Interviewer: How does the starting design sit on its target? It is a 92-residue minibinder against a ribosomal protein eL8/eL30/eS12/Gadd45 domain-containing protein from unclassified Bacillota.

The target sequence, possibly a single domain, is: MNPASILGFAQAAGRLASGDGAVERALRQGRAVLVLIAVDAGAVTVRRFQHLCSAAGVPWIHWGRKAVLGSWLGQRPRAVLAVCDPHFARLLREAVGEGETS

The starting binder is: DLLDKIAELARKAIKEANDENVRDLAIIFLIIVERVRELLKESGDSKFEPKLKKIESKLKNAKNREEFVEVLKEFLKILKEIKKEEAKKEAQ

Backbone model:
């Protein structure tokens, strides 16, 4: 299953936070399981969310472009997304990663 | 009800799955069932029942990951239709 479908399913199921404010809120509330930071996100945004994820003990991955991620969700460009369910997170990691260990 | 039957089929698939991806897809079915149940509880309308019956039938007959994915895509389409109907009510 491709990343666009996984993110779309997570959004429809209410298990995806999109955008800086929503992702920060999901991290603070302990809902975030995996954070996706776009590869073309600004350096300030990258450092901020790497810090927030580290503080919350939540892993992150650097993948996708802001405009593409936004278009898959029917939204404006999105620099950060949070997956709020371990099953969606696992599927997303397999779809974007080189899972030789999985 | 139909949502309970769909959930039961998904739980059976979890129990019988040899493939972790199939198990994850079945768990996602359960998550979507609960979302659909929540939305339909608010509407109280049975207009989606024929489509849910089709999902139950297809899920019962799904034999592999590819078939599960296709059924999940159809179930997601129904969820999106329900959400669109709910948004239309809020605009009125």
């Amino acid at each position: 299953m491709n990343p666009a479908s996984i993110l779309g399913f997570a959004q429809a199921a209410g298990r995806l936070a999109s955008g800086d404010g929503a992702v920060e809120r999901a991290l603070r509330q302990g809902r975030a399981v995996l954070v996706l930071i776009a590869v073309d996100a600004g350096a300030v945004t990258v450092r901020r969310f790497q810090h927030l994820c580290s503080a919350a003990g939540v892993p992150w991955i650097h993948w996708g472009r802001k405009a593409v991620l936004g278009s898959w969700l029917g939204q404006r460009p999105r620099a950060v997304l949070a997956v709020c369910d371990p099953h969606f997170a696992r599927l997303l990691r397999e779809a974007v990663g080189e899972g030789e260990t999985s | 009800d139909l949502l309970d039957k769909i959930a039961e089929l998904a739980r059976k698939a979890i129990k019988e799955a040899n493939d972790e991806n199939v198990r994850d897809l079945a768990i996602i079915f359960l998550i979507i069932v609960e979302r659909v149940r929540e939305l339909l509880k608010e509407s109280g309308d049975s207009k989606f029942e024929p489509k849910l019956k089709k999902i139950e039938s297809k899920l019962k007959n799904a034999k592999n990951r590819e078939e599960f994915v296709e059924v999940l895509k159809e179930f997601l389409k129904i969820l999106k239709e329900i959400k669109k109907e709910e948004a239309k009510k809020e605009a009125q």

Designer: It uses its second and fourth helices. On the second, D24 forms a salt bridge with target R90 and touches L91, N21 hydrogen-bonds to target E94, and I27 and I28 rest against target H87 and F88. On the fourth, L72, L76 and L79 cover target F9 and A12, while K83 hydrogen-bonds to that alanine's backbone. All structures and outcomes here are model predictions, untested by experiment.

Interviewer: What happens with E90A, on the binder's fourth helix, where the glutamate has no lasting contact with the target?

Designer: Predicted affinity rises, making this the best design so far. The alanine makes no contact either, though binder N21 now touches target L91 and binder V69 meets target M1. Any benefit is probably indirect, perhaps through alanine's preference for helices.

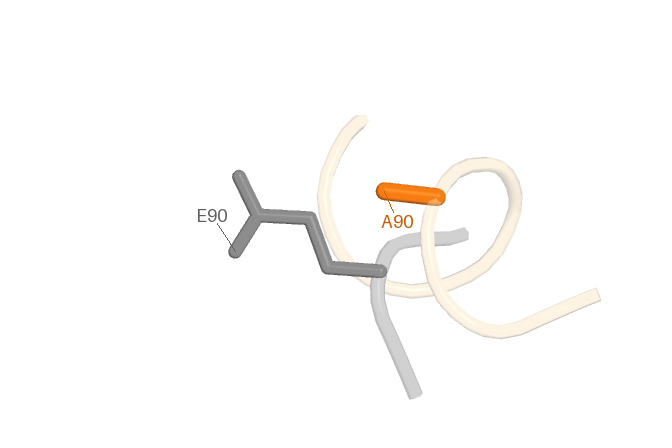
E90A, with no target residue near enough to draw; close-ups show old side chains in gray, new ones in orange and target residues in blue. Each close-up shows one of several predicted models, with close polar atoms joined by dashes; the text goes by what most predictions agree on, which may be fewer bonds.

Interviewer: And I31W, on the second helix? The isoleucine only grazes target A13, R15, D85 and F88.

Designer: That mutant ranks lower, so isoleucine stays. Tryptophan leans on A13 and R15, and binder L76 reaches target G8, but binder D24 and I32 lose close contact with target R90 and A13, respectively. The bulky ring may displace its neighbors.

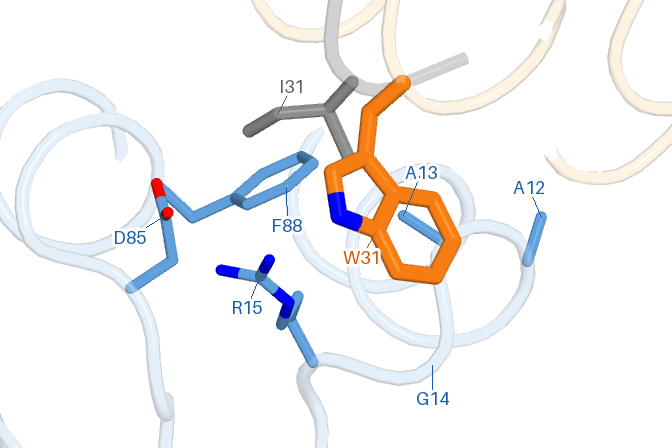
I31W beside target A12, A13, G14, R15, D85 and F88.

Interviewer: Binder R35, further along that helix, has no steady partner. How does R35E fare?

Designer: It ranks about level and isn't kept. The glutamate touches target A13 and pairs with R15, and the pose shifts. Binder L9 and K12 reach target F9 and S5, but N21 loses its partners and D24 ends up near the like-charged target E94. Gains and losses seem to cancel.

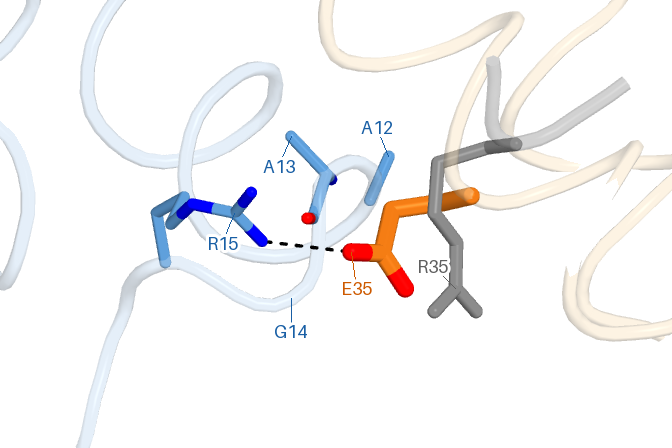
R35E with target A12, A13, G14 and R15.

Interviewer: What about E16D, shortening a first-helix glutamate that has no stable hold on the target?

Designer: It is predicted to boost binding greatly, and joins E90A in the best design so far. The aspartate has no target partner either, but the binder settles differently. Its L9 and L25 meet target F9 and its I28 meets target M1, while N21 lets go of target L91 and E94. Better burial of hydrophobic surface may be the benefit, though the contacts don't explain why this change moves the pose.

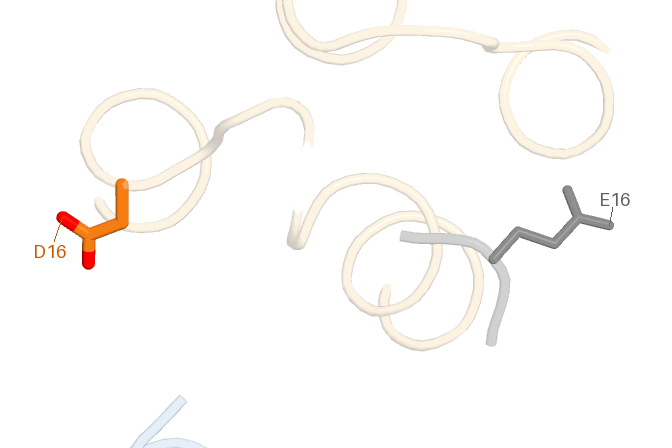
E16D, with the old binder laid onto the new pose and no target residue close enough to show.

Interviewer: So binder L9 now lies against target F9. What does L9Q do?

Designer: Predicted affinity falls steeply. Glutamine makes no steady contact, and the pose moves again, with binder K73 and L76 replacing L25 and I28 on F9. A hydrophobic side chain here appears to help hold the first two helices around that ring.

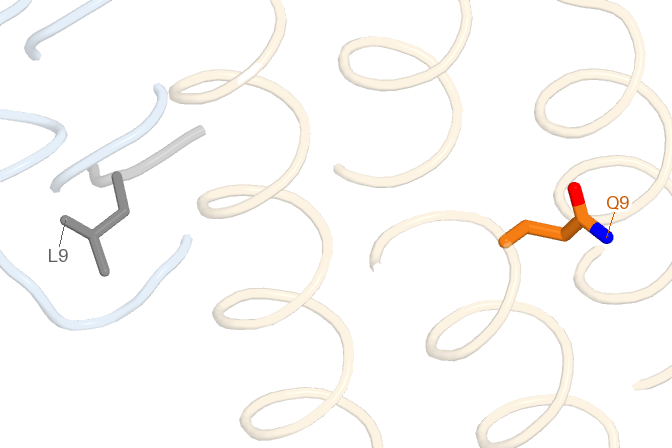
L9Q, with the old binder overlaid on the new pose and no target residue within drawing range.

Interviewer: Binder I28 nestles among target M1, F9, F88 and L91. What of I28L?

Designer: The calculation strongly disfavors it. Leucine reaches the same residues, while binder I31 loses target A13 and binder I32 gains target F9. The contacts alone hardly explain such a drop; this hydrophobic patch may need isoleucine's particular shape.

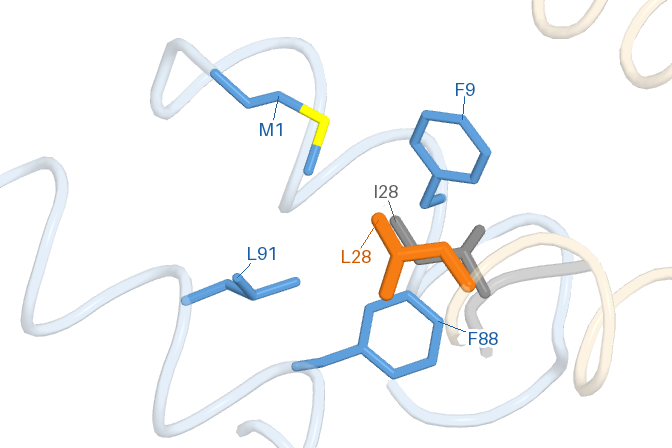
I28L among target M1, F9, F88 and L91.

Interviewer: Binder D24 pairs with target R90 and touches L91. How does D24P come out?

Designer: It is less likely to bind, by the model. Proline only brushes L91 and cannot form the salt bridge, which is the probable cost.

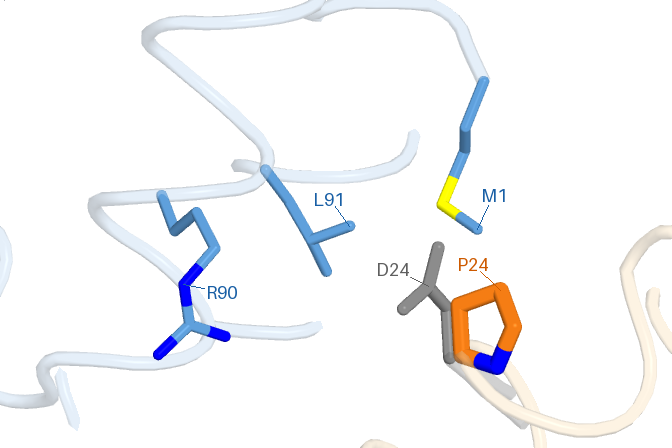
D24P near target M1, R90 and L91.

Interviewer: And D24L, replacing that same R90 partner with a larger hydrophobic residue?

Designer: That ranks far lower. Leucine touches target M1 and L91, but the salt bridge is gone and binder L25 comes away from target M1 and F9. Hydrophobic contact apparently cannot substitute for the charge pair.

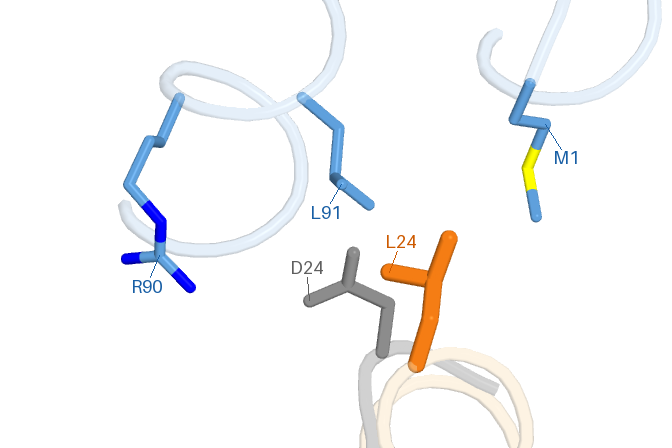
D24L alongside target M1, R90 and L91.

Interviewer: What does I28E do where the isoleucine meets target M1, F9, F88 and L91?

Designer: It is predicted to diminish binding sharply. Glutamate keeps those neighbors and binder I32 gains target F9, but binder D24 loses target L91. Burying a charge among nonpolar groups is probably costly, and like leucine, glutamate lacks isoleucine's branch near the backbone.

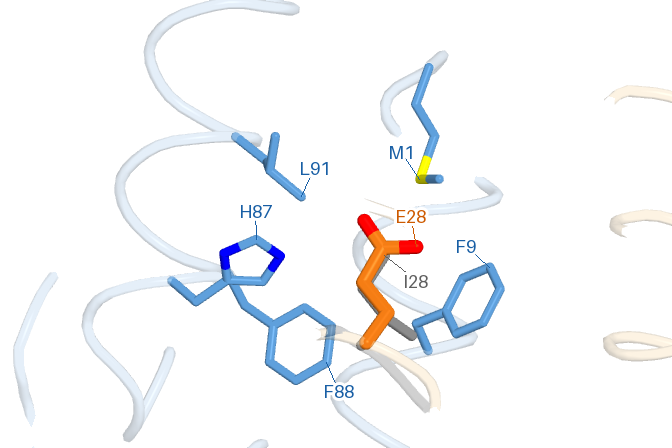
I28E with target M1, F9, H87, F88 and L91.

Interviewer: Binder L25 rests against target M1 and F9. What is the result of L25N?

Designer: The mutant is much less likely to bind, by the model. Asparagine just skims M1 and loses F9, although binder I32 reaches that ring. A smaller, polar side chain presumably covers this greasy surface poorly.

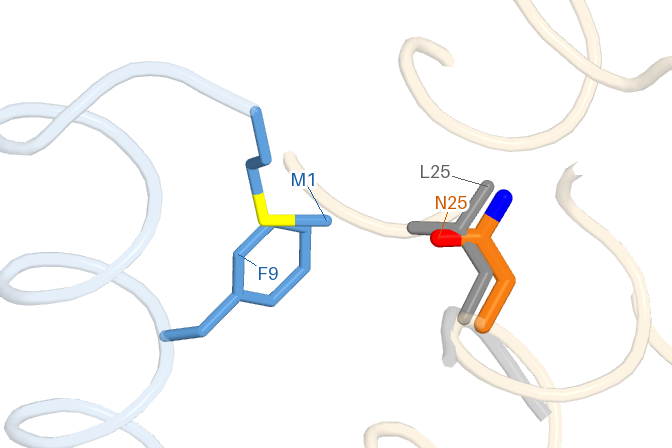
L25N next to target M1 and F9.

Interviewer: How about D24F, putting a ring where the aspartate meets target R90 and L91?

Designer: It is heavily disfavored by the calculation. The model finds no reliable placement for the binder, so new contacts can't be read. Like proline and leucine, phenylalanine offers R90 no negative charge, and its bulk may add to the trouble.

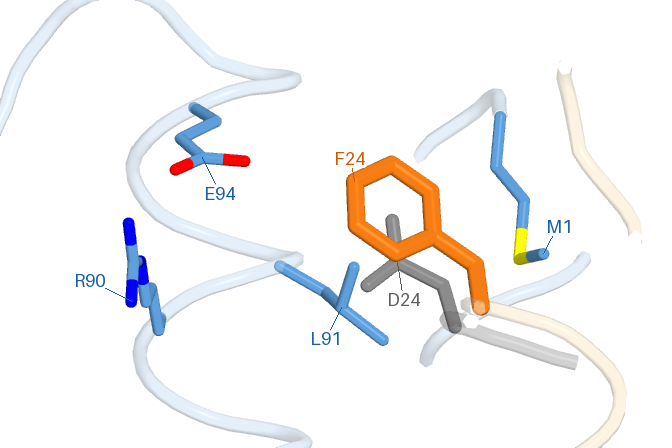
D24F with target M1, R90, L91 and E94.

Interviewer: Binder F29, on the second helix, also touches target F9. What does F29A give?

Designer: A large fall in predicted affinity. Alanine no longer reaches the target, so removing the ring probably leaves a gap beside F9.

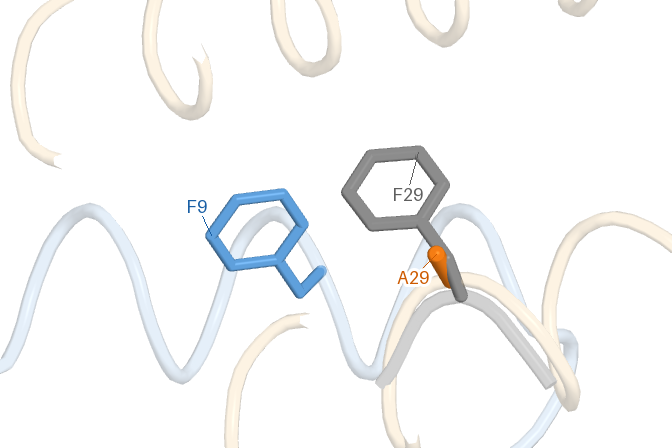
F29A and target F9.

Interviewer: In the best design so far, binder R35 lies along target A13 and G14. What happens with R35V?

Designer: It ranks much lower. Valine keeps A13 but not G14, and binder I31 and I32 both lose A13. Glutamate was tolerated here in the earlier pose, so positive charge may matter less than a longer side chain that suits a helix.

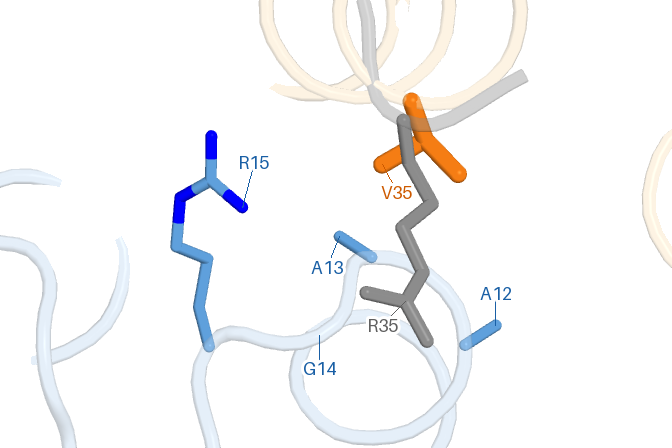
R35V facing target A12, A13, G14 and R15.

Interviewer: And K12S, on the first helix, where the binder's lysine lightly brushes target S5?

Designer: Predicted affinity is essentially unchanged, and lysine stays. Serine makes no lasting contact, which suggests that the light touch contributes little.

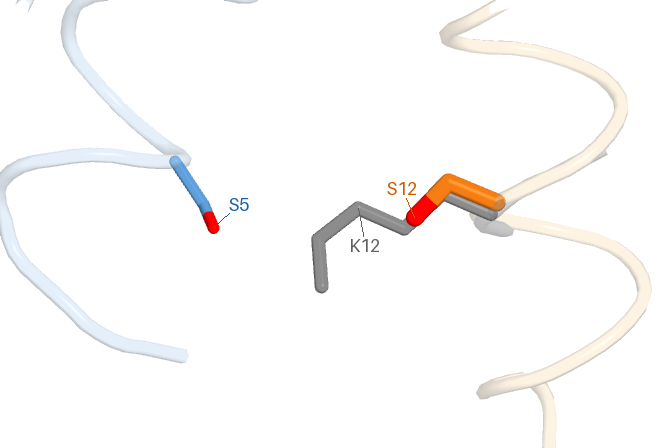
K12S near target S5.

Interviewer: What about F29Y, adding a hydroxyl to the binder ring that meets target F9?

Designer: The calculation disfavors it. Tyrosine still touches F9, so the contacts don't explain the drop. The hydroxyl may be awkward to accommodate in nonpolar surroundings.

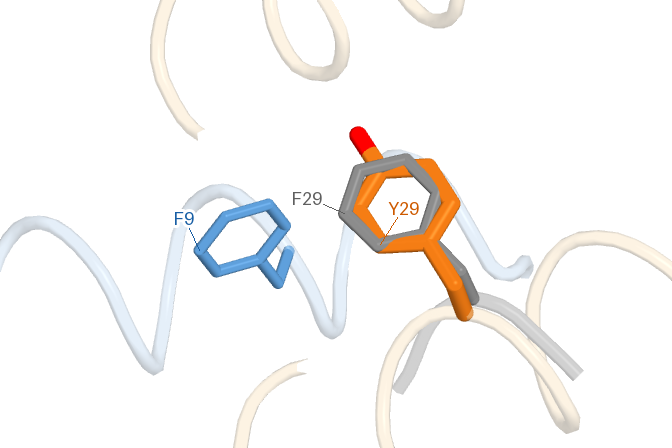
F29Y beside target F9.

Interviewer: Binder I31 currently sits against target A13, R15 and F88. How does I31R do?

Designer: It is favored by the calculation and becomes the best design so far. Arginine keeps F88 and forms a salt bridge with target D85, despite lying near the positive R15. Binder E34 now pairs with R15, and binder D24 touches and hydrogen-bonds to target H87. Unlike tryptophan, arginine offers a flexible stem with a charged tip, which plausibly suits this mixed surface.

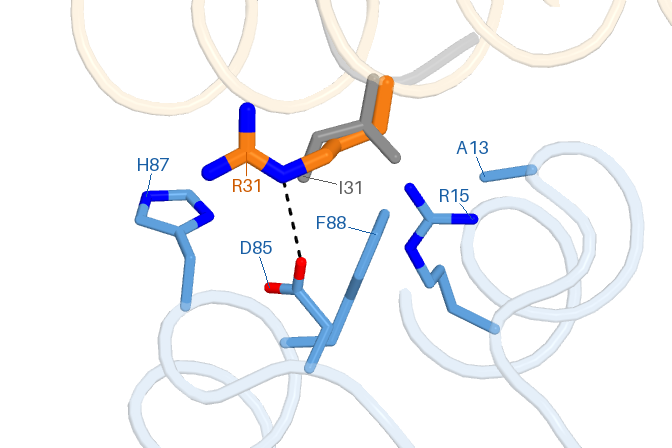
I31R among target A13, R15, D85, H87 and F88.

Interviewer: Binder I27 leans on target H87. What does I27T do?

Designer: It ranks much the same and isn't carried forward. Threonine still touches H87, so a smaller, more polar side chain with similar branching seems sufficient.

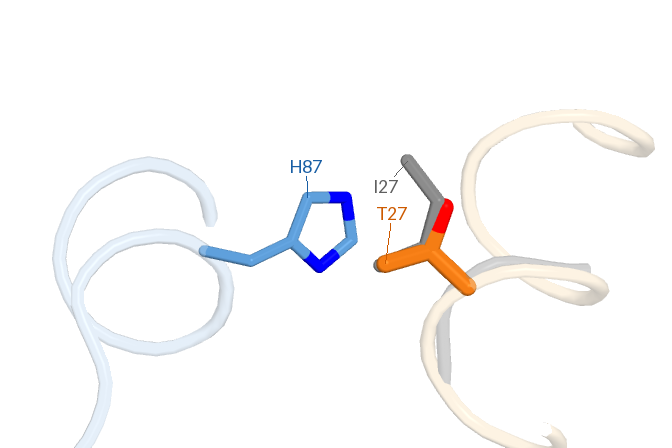
I27T against target H87.

Interviewer: With R31 in place, binder F29 still meets target F9. How does F29Y fare in this background?

Designer: Predicted affinity falls a long way. Again tyrosine keeps the F9 contact, leaving the cause unclear. Together with the alanine result, this suggests that the position needs a large, fully nonpolar side chain.

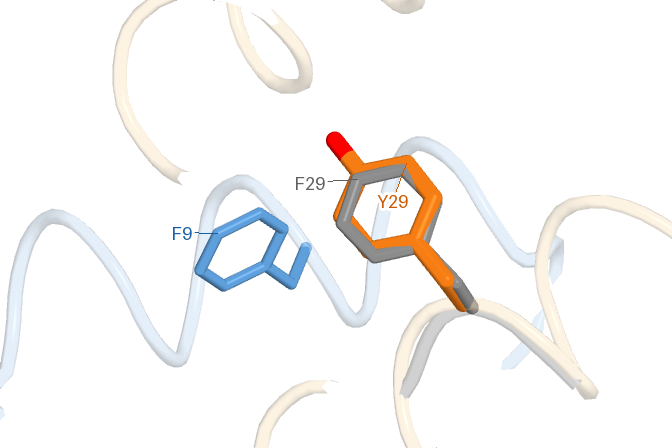
F29Y with target F9, in the binder carrying R31.

Interviewer: Which design is best overall?

Designer: E90A+E16D+I31R, which ranks far above the start and has a confidently predicted interface, now carried mostly by the second helix.

Its sequence is: DLLDKIAELARKAIKDANDENVRDLAIIFLRIVERVRELLKESGDSKFEPKLKKIESKLKNAKNREEFVEVLKEFLKILKEIKKEEAKKAAQ

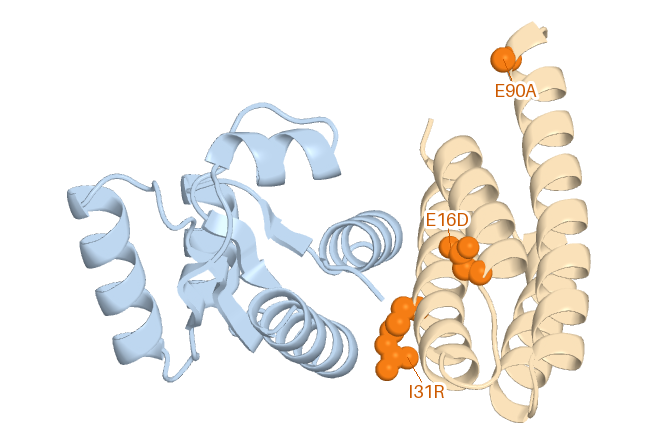
The whole final complex, with the target pale blue, the binder pale orange and side chains that differ from the start as orange spheres.

Interviewer: What does this target want from a binder?

Designer: The predictions favor a close hydrophobic fit over target M1, F9, F88 and L91. That means binder I28 at the center, with L9, L25 and F29 around the target's F9 ring. At the edges, they favor binder D24 against target R90 and H87, binder R31 against target D85, and binder E34 against target R15. Binder I32 covers target A12 and A13, and a long side chain at binder position 35 reaches target A13 and G14. Binder positions 12 and 27 look more forgiving, while D16 and A90 seem to help without touching the target.

They disfavor polar or shortened side chains around target F9, and even close substitutes such as leucine at binder position 28 or tyrosine at 29. They also argue against tryptophan at 31, valine at 35, and trading the aspartate at 24 for a nonpolar residue.